# Shaping a Nanobody Against a MerR-Type Domain

A glutamate on one helix of the target sits at the heart of this site, ringed by side chains of the starting binder. The target is an HTH merR-type domain-containing protein from the Terrabacteria group, and the binder is a 118-residue nanobody.

Target sequence: MNISEASQSSGLSIDTLRYYEKMGAIPNIKRNAHGQRDYTELDLQWIYVAKCMRQAGLSMNSLVEYVKLSQEGDTTINRRVKILKSQLDELIIKQNEIQETIELLTHKINHYDQVLQPKTKE

Starting nanobody: QVQLQESGGGLVQPGGSLRLSCAASGSIFDIIAMGWYRQVPGKERELVATIFDEDMTYFADSARGRFTISRGNAKNTVYLQMNNLKPEDTAVYYCWSTTFGDWLRRTWGQGTQVTVSS

Predicted structure:
């Protein structure tokens, strides 16, 4: 699978795929006899994991560390779990902040509803 | 831990079609990919197709254009639609899955026989 096919399959741009390889967010992609990137099914497994981790909000530095640890095998599982737990804690904090903002906007909208209500019965 | 149950194998004439099914059970929340390998006796297992989600798939060259892979509504069932079958497609077809955190290691089903002959 060439880089154009990998881009279409993953939904990631060609530039993003090159960037992920450059930064170590996926392992280096082997080249074919013509010097072109040749993506294997295993490379797509790495790409899918990287895509999901970025969608979950992992920084590039955390993703690169996660990938490096994953390549070292089962001895690094606890360290990889710690990276994921740290991101989960950040998401929970953000969830609480969003909830506070929702409550604030709800209050402001309710105030406007009171101002705009007809006063025929009050 | 994931368990895989295959079905849909059988005997078909050249040019015919078969649809293989694979249902996953157990720790299915962590599945990131499912797919199919096939094995002709005395040869190494050969990747056929992989699905990550509805829009992200991979096909071996031997399957490209003739086979399609899809997930069922429950996301824990995978289908391999095999069209224009040829005698060289005769093999045991194994469903497999990978999980998050252990995605370098496949869990395998028991296999289902596909035989293409007149």
């Amino acid at each position: 699978m060439n880089i154009s096919e990998a881009s279409q399959s993953s939904g990631l741009s060609i530039d993003t795929l090159r960037y992920y390889e450059k930064m170590g967010a996926i392992p280096n992609i082997k080249r074919n006899a013509h010097g072109q990137r040749d993506y294997t099914e295993l490379d797509l497994q790495w790409i899918y994991v990287a895509k999901c981790m970025r969608q979950a909000g992992l920084s590039m530095n955390s993703l690169v560390e996660y990938v490096k640890l994953s390549q070292e095998g089962d001895t690094t599982i606890n360290r990889r779990v710690k990276i994921l737990k740290s991101q989960l804690d950040e998401l929970i904090i953000k969830q609480n902040e969003i909830q506070e903002t929702i409550e604030l906007l709800t209050h402001k909208i309710n105030h406007y509803d009171q101002v705009l209500q007809p006063k025929t019965k009050e | 831990q994931v368990q895989l149950q295959e079905s849909g194998g059988g005997l078909v004439q050249p040019g015919g079609s078969l649809r293989l099914s694979c249902a996953a059970s157990g720790s299915i929340f962590d599945i990131i990919a499912m797919g199919w390998y096939r094995q002709v006796p005395g040869k190494e297992r050969e990747l056929v197709a992989t699905i990550f989600d509805e829009d992200m798939t991979y096909f071996a060259d031997s399957a490209r254009g003739r086979f399609t892979i899809s997930r069922g509504n429950a996301k824990n069932t995978v289908y391999l639609q095999m069209n224009n079958l040829k005698p060289e497609d005769t093999a045991v077809y194994y469903c497999w899955s990978t999980t998050f955190g252990d995605w370098l290691r496949r869990t395998w089903g028991q296999g289902t026989q596909v035989t293409v002959s007149s």

Numbering runs sequentially along each chain rather than following an antibody scheme. The glutamate is target Glu41, and its helix also presents Leu44, Gln45, Trp46, Tyr48 and Val49. All structures and binding changes here are computed predictions, not measurements. Each step makes substitutions in the reference, the best binder so far.

## The helical face and the loops covering it

Step 1 is M56A+F100M. Binder Met56 lies against target Ser9, Ser10, Leu44 and Tyr48, while binder Phe100 meets target Met53. After these substitutions, the binder is predicted to bind much more loosely. No reliable arrangement of the complex emerges. Alanine may leave a gap between two target helices, but the substitutions cannot be judged separately.

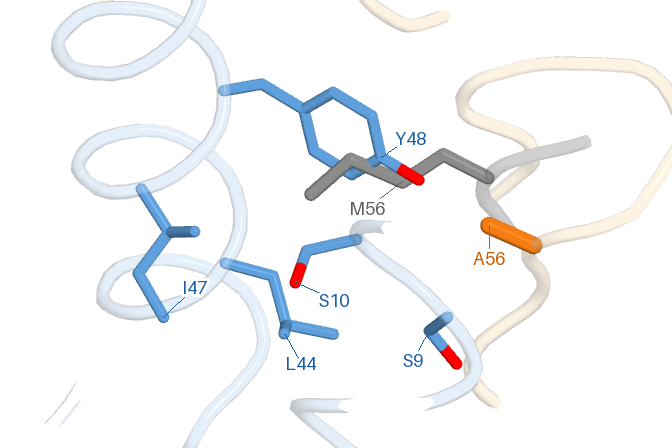
M56A beside target Ser9, Ser10, Leu44 and Tyr48, with the old side chain gray, the new one orange and target residues blue. Here and below, any dashes link polar atoms that lie close in one sampled model; the text counts only contacts that most of the models share.

Step 2, M56A+W103Y, pairs the same truncation with a change to binder Trp103, which covers target Gln45, Trp46 and Val49. This mutant is expected to bind far less avidly than the reference. The binder shifts, leaving its Ala56 touching only target Ser10 and its Tyr103 hydrogen bonded to target Asp74. Both losses share M56A, which suggests, without proving, that methionine's reach matters.

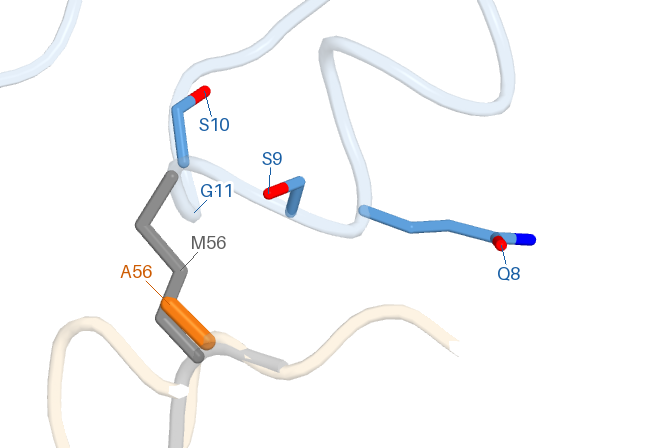
M56A near target Ser9 and Ser10, with the old binder laid onto the new pose.

Step 3, L104W, enlarges a leucine resting on target Trp46. Predicted binding remains comparable, and the leucine stays. The tryptophan touches target Ser70 instead, apparently trading one contact for another of similar worth.

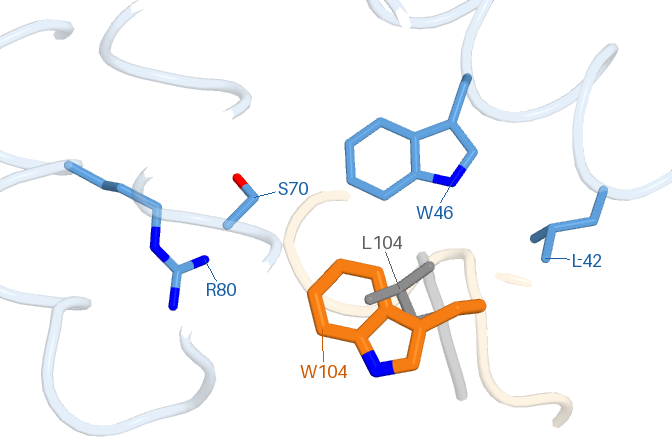
L104W with target Leu42, Trp46, Ser70 and Arg80.

Step 4 is D53G+F100W. Binder Asp53 leans on target Tyr48, and binder Phe100 on target Met53. After this pair, the binder is predicted to bind tighter, and it becomes the reference. Its Gly53 only grazes the tyrosine, while its Trp100 spreads over target Val49, Cys52 and Met53. Binder Arg64 also gains a salt bridge to target Glu5. The larger ring plausibly covers more nonpolar surface, though removing the aspartate may contribute.

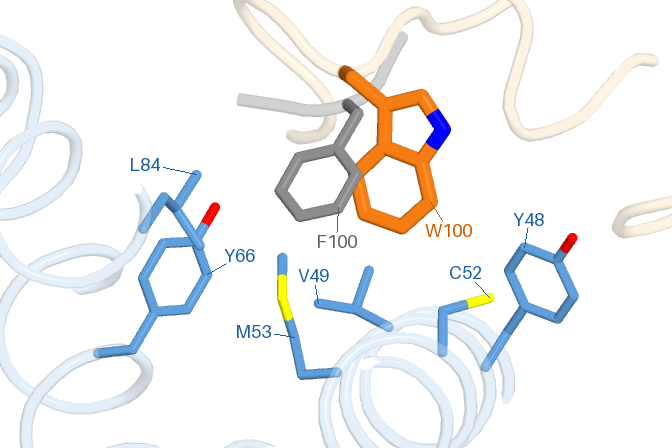
F100W with target Val49, Cys52, Met53 and Tyr66.

Step 5 is D102S+W103P. Binder Asp102 sits near the like charge of target Asp74. Binder Trp103 covers target Gln45, Trp46 and Val49, with a backbone hydrogen bond to the glutamine. Predicted binding improves, and both substitutions are carried forward. Proline keeps that bond and contacts target Trp46 and Ser70, while serine only brushes the aspartate. The backbone of binder Trp100 now bonds to target Arg80. Reduced repulsion and a stiffer CDR3 are both reasonable explanations.

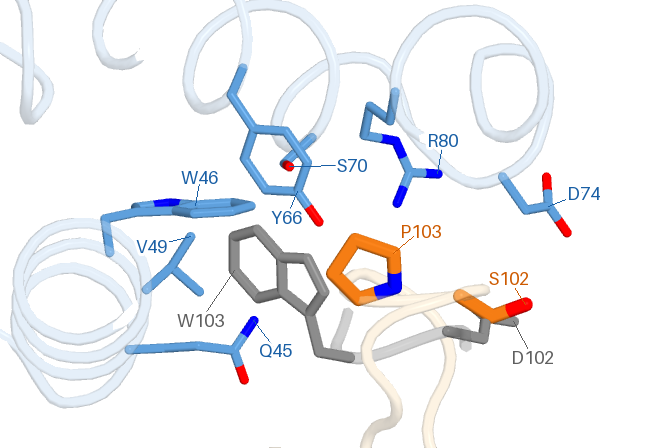
D102S+W103P with target Gln45, Trp46, Ser70 and Asp74.

## The central glutamate and the edges of the site

Step 6 is G53S+R106Q. Binder Gly53 skims target Tyr48, and binder Arg106 forms a salt bridge with target Glu41. The mutant is expected to bind far less avidly than the reference. Serine adds little contact, and glutamine finds no lasting partner. Losing the charge pair is a likely cost, although serine may also disturb the CDR2 turn.

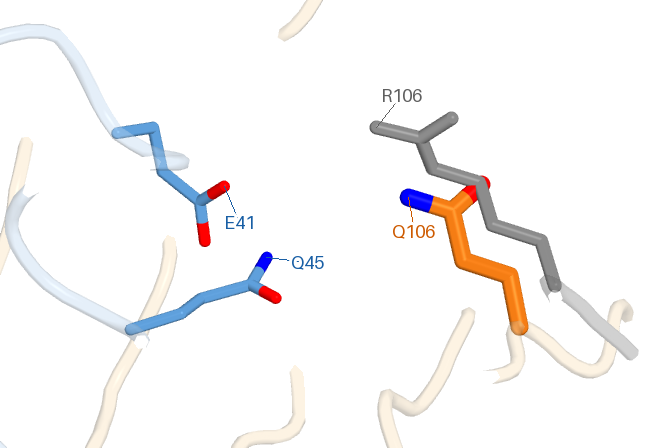
R106Q with target Glu41 and Gln45.

Step 7 is T57L+S102G. Binder Thr57 bonds through its backbone to target Ser9, and binder Ser102 lies just within reach of target Asp74. Predicted binding deteriorates. The backbone bond survives, but glycine makes no stable contact, and CDR3 loses hydrogen bonds from its Thr98 to target Gln45 and from its Trp100 to target Arg80. Glycine may loosen the loop.

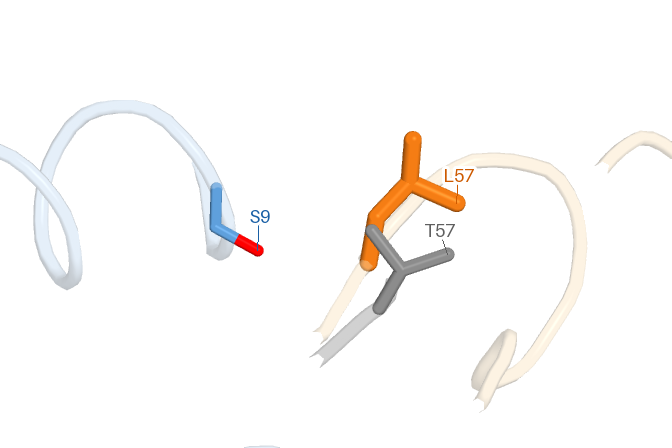
T57L beside target Ser9.

Step 8 is W96R+L104Y. Binder Trp96 flanks target Glu41, and binder Leu104 touches target Trp46, Gln71 and Gly73. With these substitutions, the binder is predicted to bind more loosely. Arginine forms a salt bridge with the glutamate, and tyrosine meets target Leu42 and hydrogen bonds to target Trp46. However, contacts with target Val49, Ser70 and Arg80 are lost elsewhere, perhaps outweighing the gains.

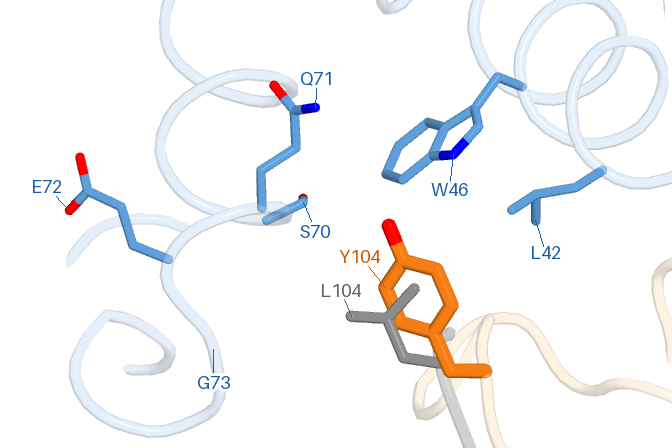
L104Y with target Leu42, Trp46, Gln71 and Gly73.

Step 9 is G53F+P103S. Binder Gly53 lies beside target Tyr48, while binder Pro103 engages target Gln45, Trp46 and Ser70. This mutant is expected to bind far less avidly than the reference. Its placement is too uncertain to assign contacts. Crowding by phenylalanine and loss of proline's rigidity are both possible causes.

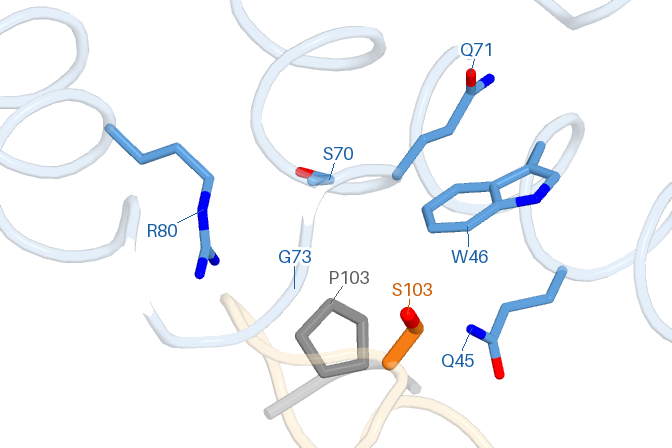
P103S near target Gln45, Trp46 and Ser70, with the variant laid onto the earlier design's pose.

Step 10, Y58L, replaces a CDR2 ring lying across target Met1, Thr40, Glu41 and Leu44. Predicted binding deteriorates sharply. Leucine misses target Thr40, and binder Leu47 and Thr50 stop packing against the glutamate. The broad, flat tyrosine probably both covers this surface and helps seat its neighbors.

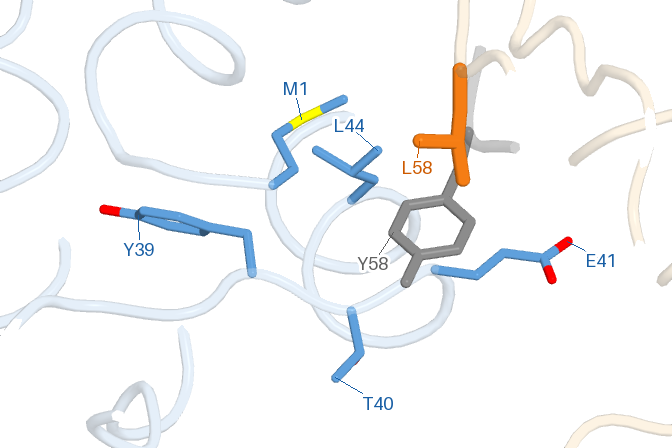
Y58L with target Met1, Thr40, Glu41 and Leu44.

## The nonpolar patches beneath CDR3

Step 11, W100F, restores the starting residue in place of a tryptophan that contacts target Val49, Cys52, Met53 and Tyr66 and bonds through its backbone to target Arg80. After W100F, the binder is predicted to bind more loosely. Phenylalanine keeps the first three contacts but no longer packs against target Tyr66, to which its backbone bond switches. This reversal isolates a benefit of tryptophan, probably its fuller coverage of the patch.

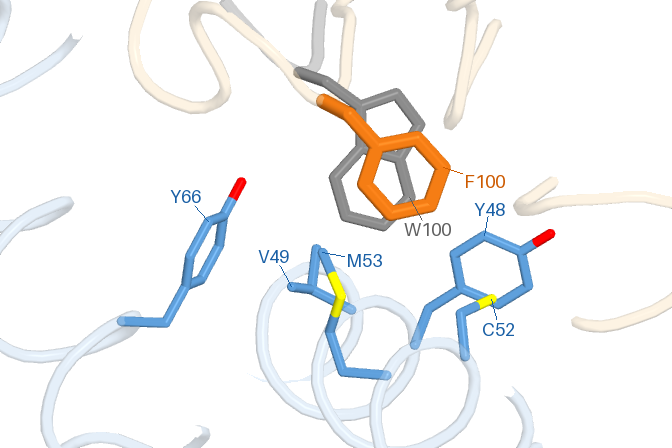
W100F with target Val49, Cys52, Met53 and Tyr66.

Step 12, L104H, changes the leucine beside target Trp46, Gln71 and Gly73. The mutant is expected to bind less avidly than the reference. Histidine settles on no target residue, and binder Trp100 and Gly101 lose their backbone bonds to target Arg80. Since tryptophan is tolerated here, the trouble seems to be polarity rather than size.

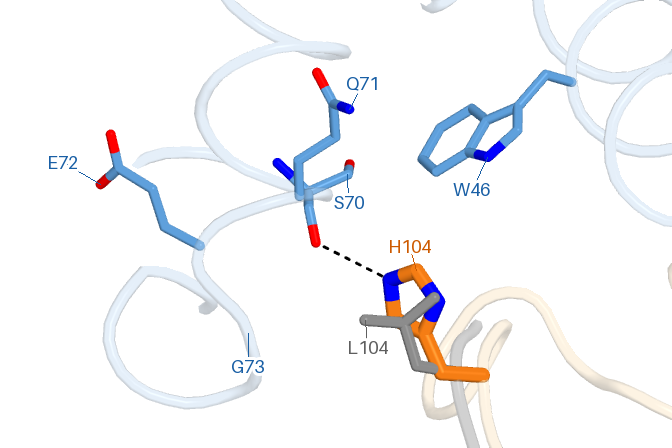
L104H with target Trp46, Gln71 and Gly73.

## The side chains around target Glu41

Step 13 is G53S+Y58V, altering the glycine near target Tyr48 and the tyrosine spanning target Met1, Thr40, Glu41 and Leu44. Predicted binding deteriorates greatly, and no dependable model of the complex results. Valine probably covers too little surface, as leucine does, but serine's share is unknown.

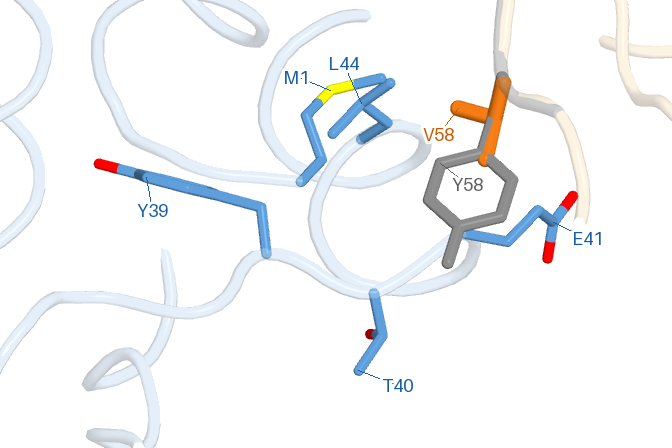
Y58V near target Met1, Thr40, Glu41 and Leu44, with the variant laid onto the earlier design's pose.

Step 14, T50I, replaces a CDR2 threonine that touches and hydrogen bonds to target Glu41. After T50I, the binder is predicted to bind more loosely. Isoleucine still touches the glutamate but cannot bond to it, and binder Phe52 and Trp96 lose contact with it. An enclosed carboxylate presumably prefers a hydroxyl neighbor to a hydrocarbon.

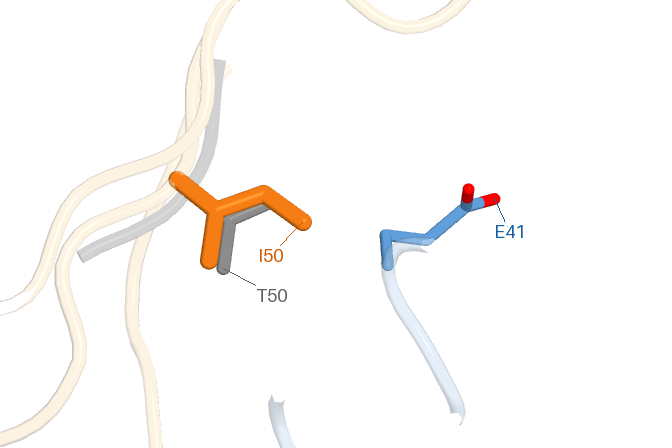
T50I beside target Glu41.

Step 15 is T57I+R106M, changing the threonine whose backbone bonds to target Ser9 and the arginine paired with target Glu41. The mutant is expected to bind far less avidly than the reference. Isoleucine preserves the backbone bond, but methionine makes no persistent contact, and CDR3 loses backbone bonds to target Gln45 and Arg80. Length without charge seems a poor replacement for arginine, though isoleucine may add to the loss.

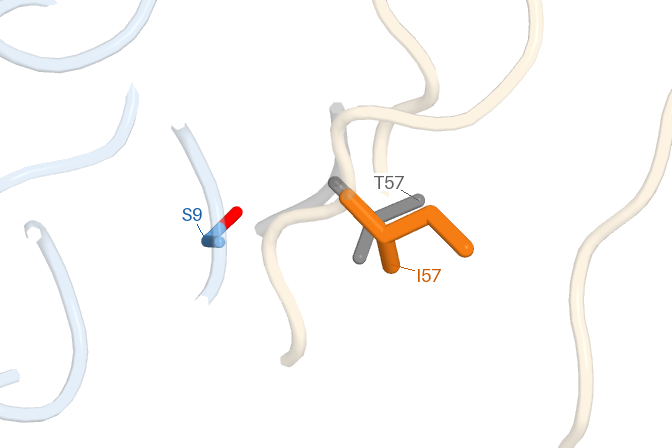
T57I beside target Ser9.

Step 16, T50R+Y58N, changes both the threonine bonded to target Glu41 and the tyrosine lying against it. Predicted binding deteriorates severely, with no trustworthy geometry to inspect. Arginine may be too long for this position despite its complementary charge, and asparagine lacks the aromatic surface.

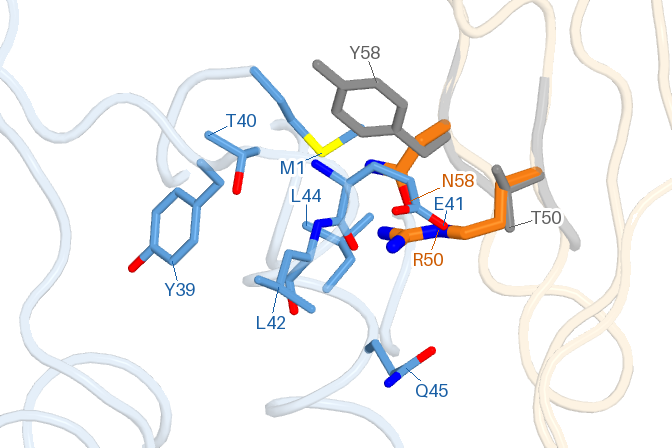
T50R+Y58N near target Thr40, Glu41 and Leu44, with the variant laid onto the earlier design's pose.

## CDR3 from tip to base

Step 17 is P103M+R106V. Binder Pro103 contacts target Gln45, Trp46 and Ser70, and binder Arg106 pairs with target Glu41. After these substitutions, the binder is predicted to bind more loosely. Methionine merely brushes target Gly73 and Asp74, and valine has no steady partner. Losing either the proline's fit or the salt bridge could account for the result.

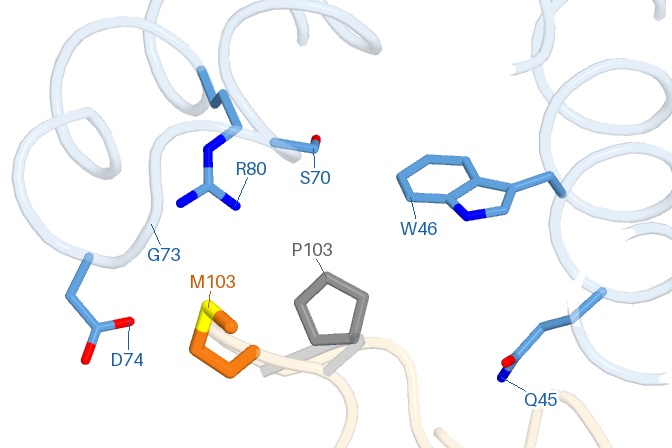
P103M with target Gln45, Trp46, Ser70, Gly73 and Asp74.

Step 18, G101L, adds a side chain where only the binder's backbone bonds to target Arg80. The mutant is expected to bind more avidly than the reference, and it takes over that role. Leucine keeps the bond and rests against target Ile77. This added nonpolar contact probably outweighs the one lost between binder Ile32 and target Val49.

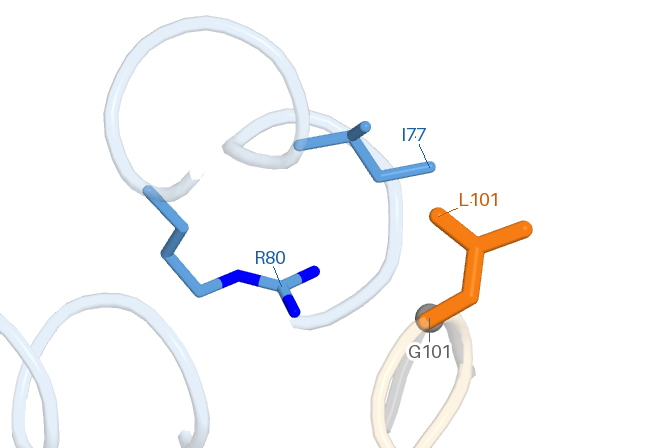
G101L with target Ile77 and Arg80.

Step 19 is L104A+R106Q, replacing the leucine on target Trp46 and the arginine paired with target Glu41. Predicted binding deteriorates. Neither new residue holds a contact, so lost packing and lost charge pairing may both contribute.

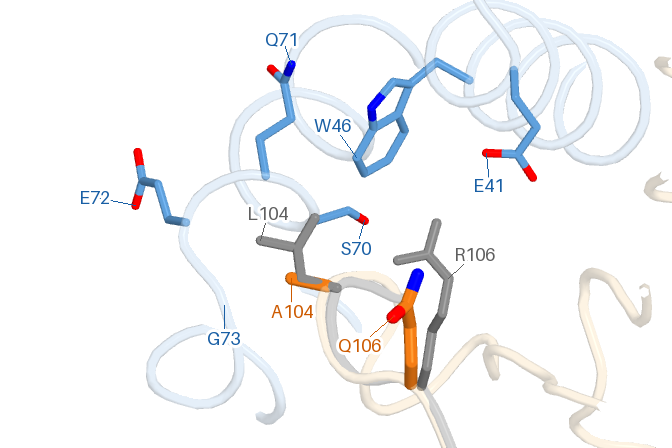
L104A+R106Q with target Glu41 and Trp46.

## The whole interface

The best design is that of step 18, carrying D53G+F100W+G101L+D102S+W103P. It is predicted to bind far more tightly than the starting nanobody, and its interface is modelled with confidence.

Final nanobody: QVQLQESGGGLVQPGGSLRLSCAASGSIFDIIAMGWYRQVPGKERELVATIFGEDMTYFADSARGRFTISRGNAKNTVYLQMNNLKPEDTAVYYCWSTTWLSPLRRTWGQGTQVTVSS

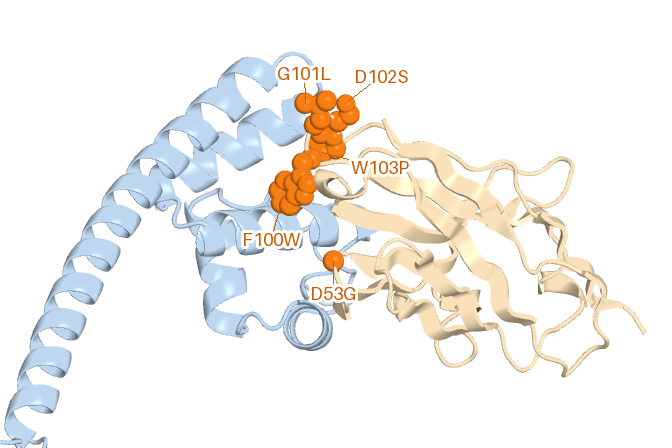
The final complex, with the target pale blue, the binder pale orange and the side chains that differ from the start as orange spheres.

Around target Glu41, the predictions favor a small hydrogen bond donor at binder position 50, a broad aromatic ring at 58 and a positive charge at 106. Single substitutions support binder Thr50 and Tyr58, whereas the case for its Arg106 rests on paired substitutions, all unfavorable. Paired evidence also favors a long nonpolar residue at binder position 56 and glycine at 53.

Along CDR3, the predictions favor tryptophan at 100 over target Val49, Cys52 and Met53, leucine at 101 against target Ile77, and a sizeable hydrophobic residue at 104 near target Trp46. Neutral serine at 102, which ends up hydrogen bonded to target Asp74, is favored together with proline at 103.

The changes to avoid are those that strip target Glu41 of its polar partners, shrink the binder's rings at 58 and 100, or disturb the CDR3 hydrogen bonds to target Gln45 and Arg80.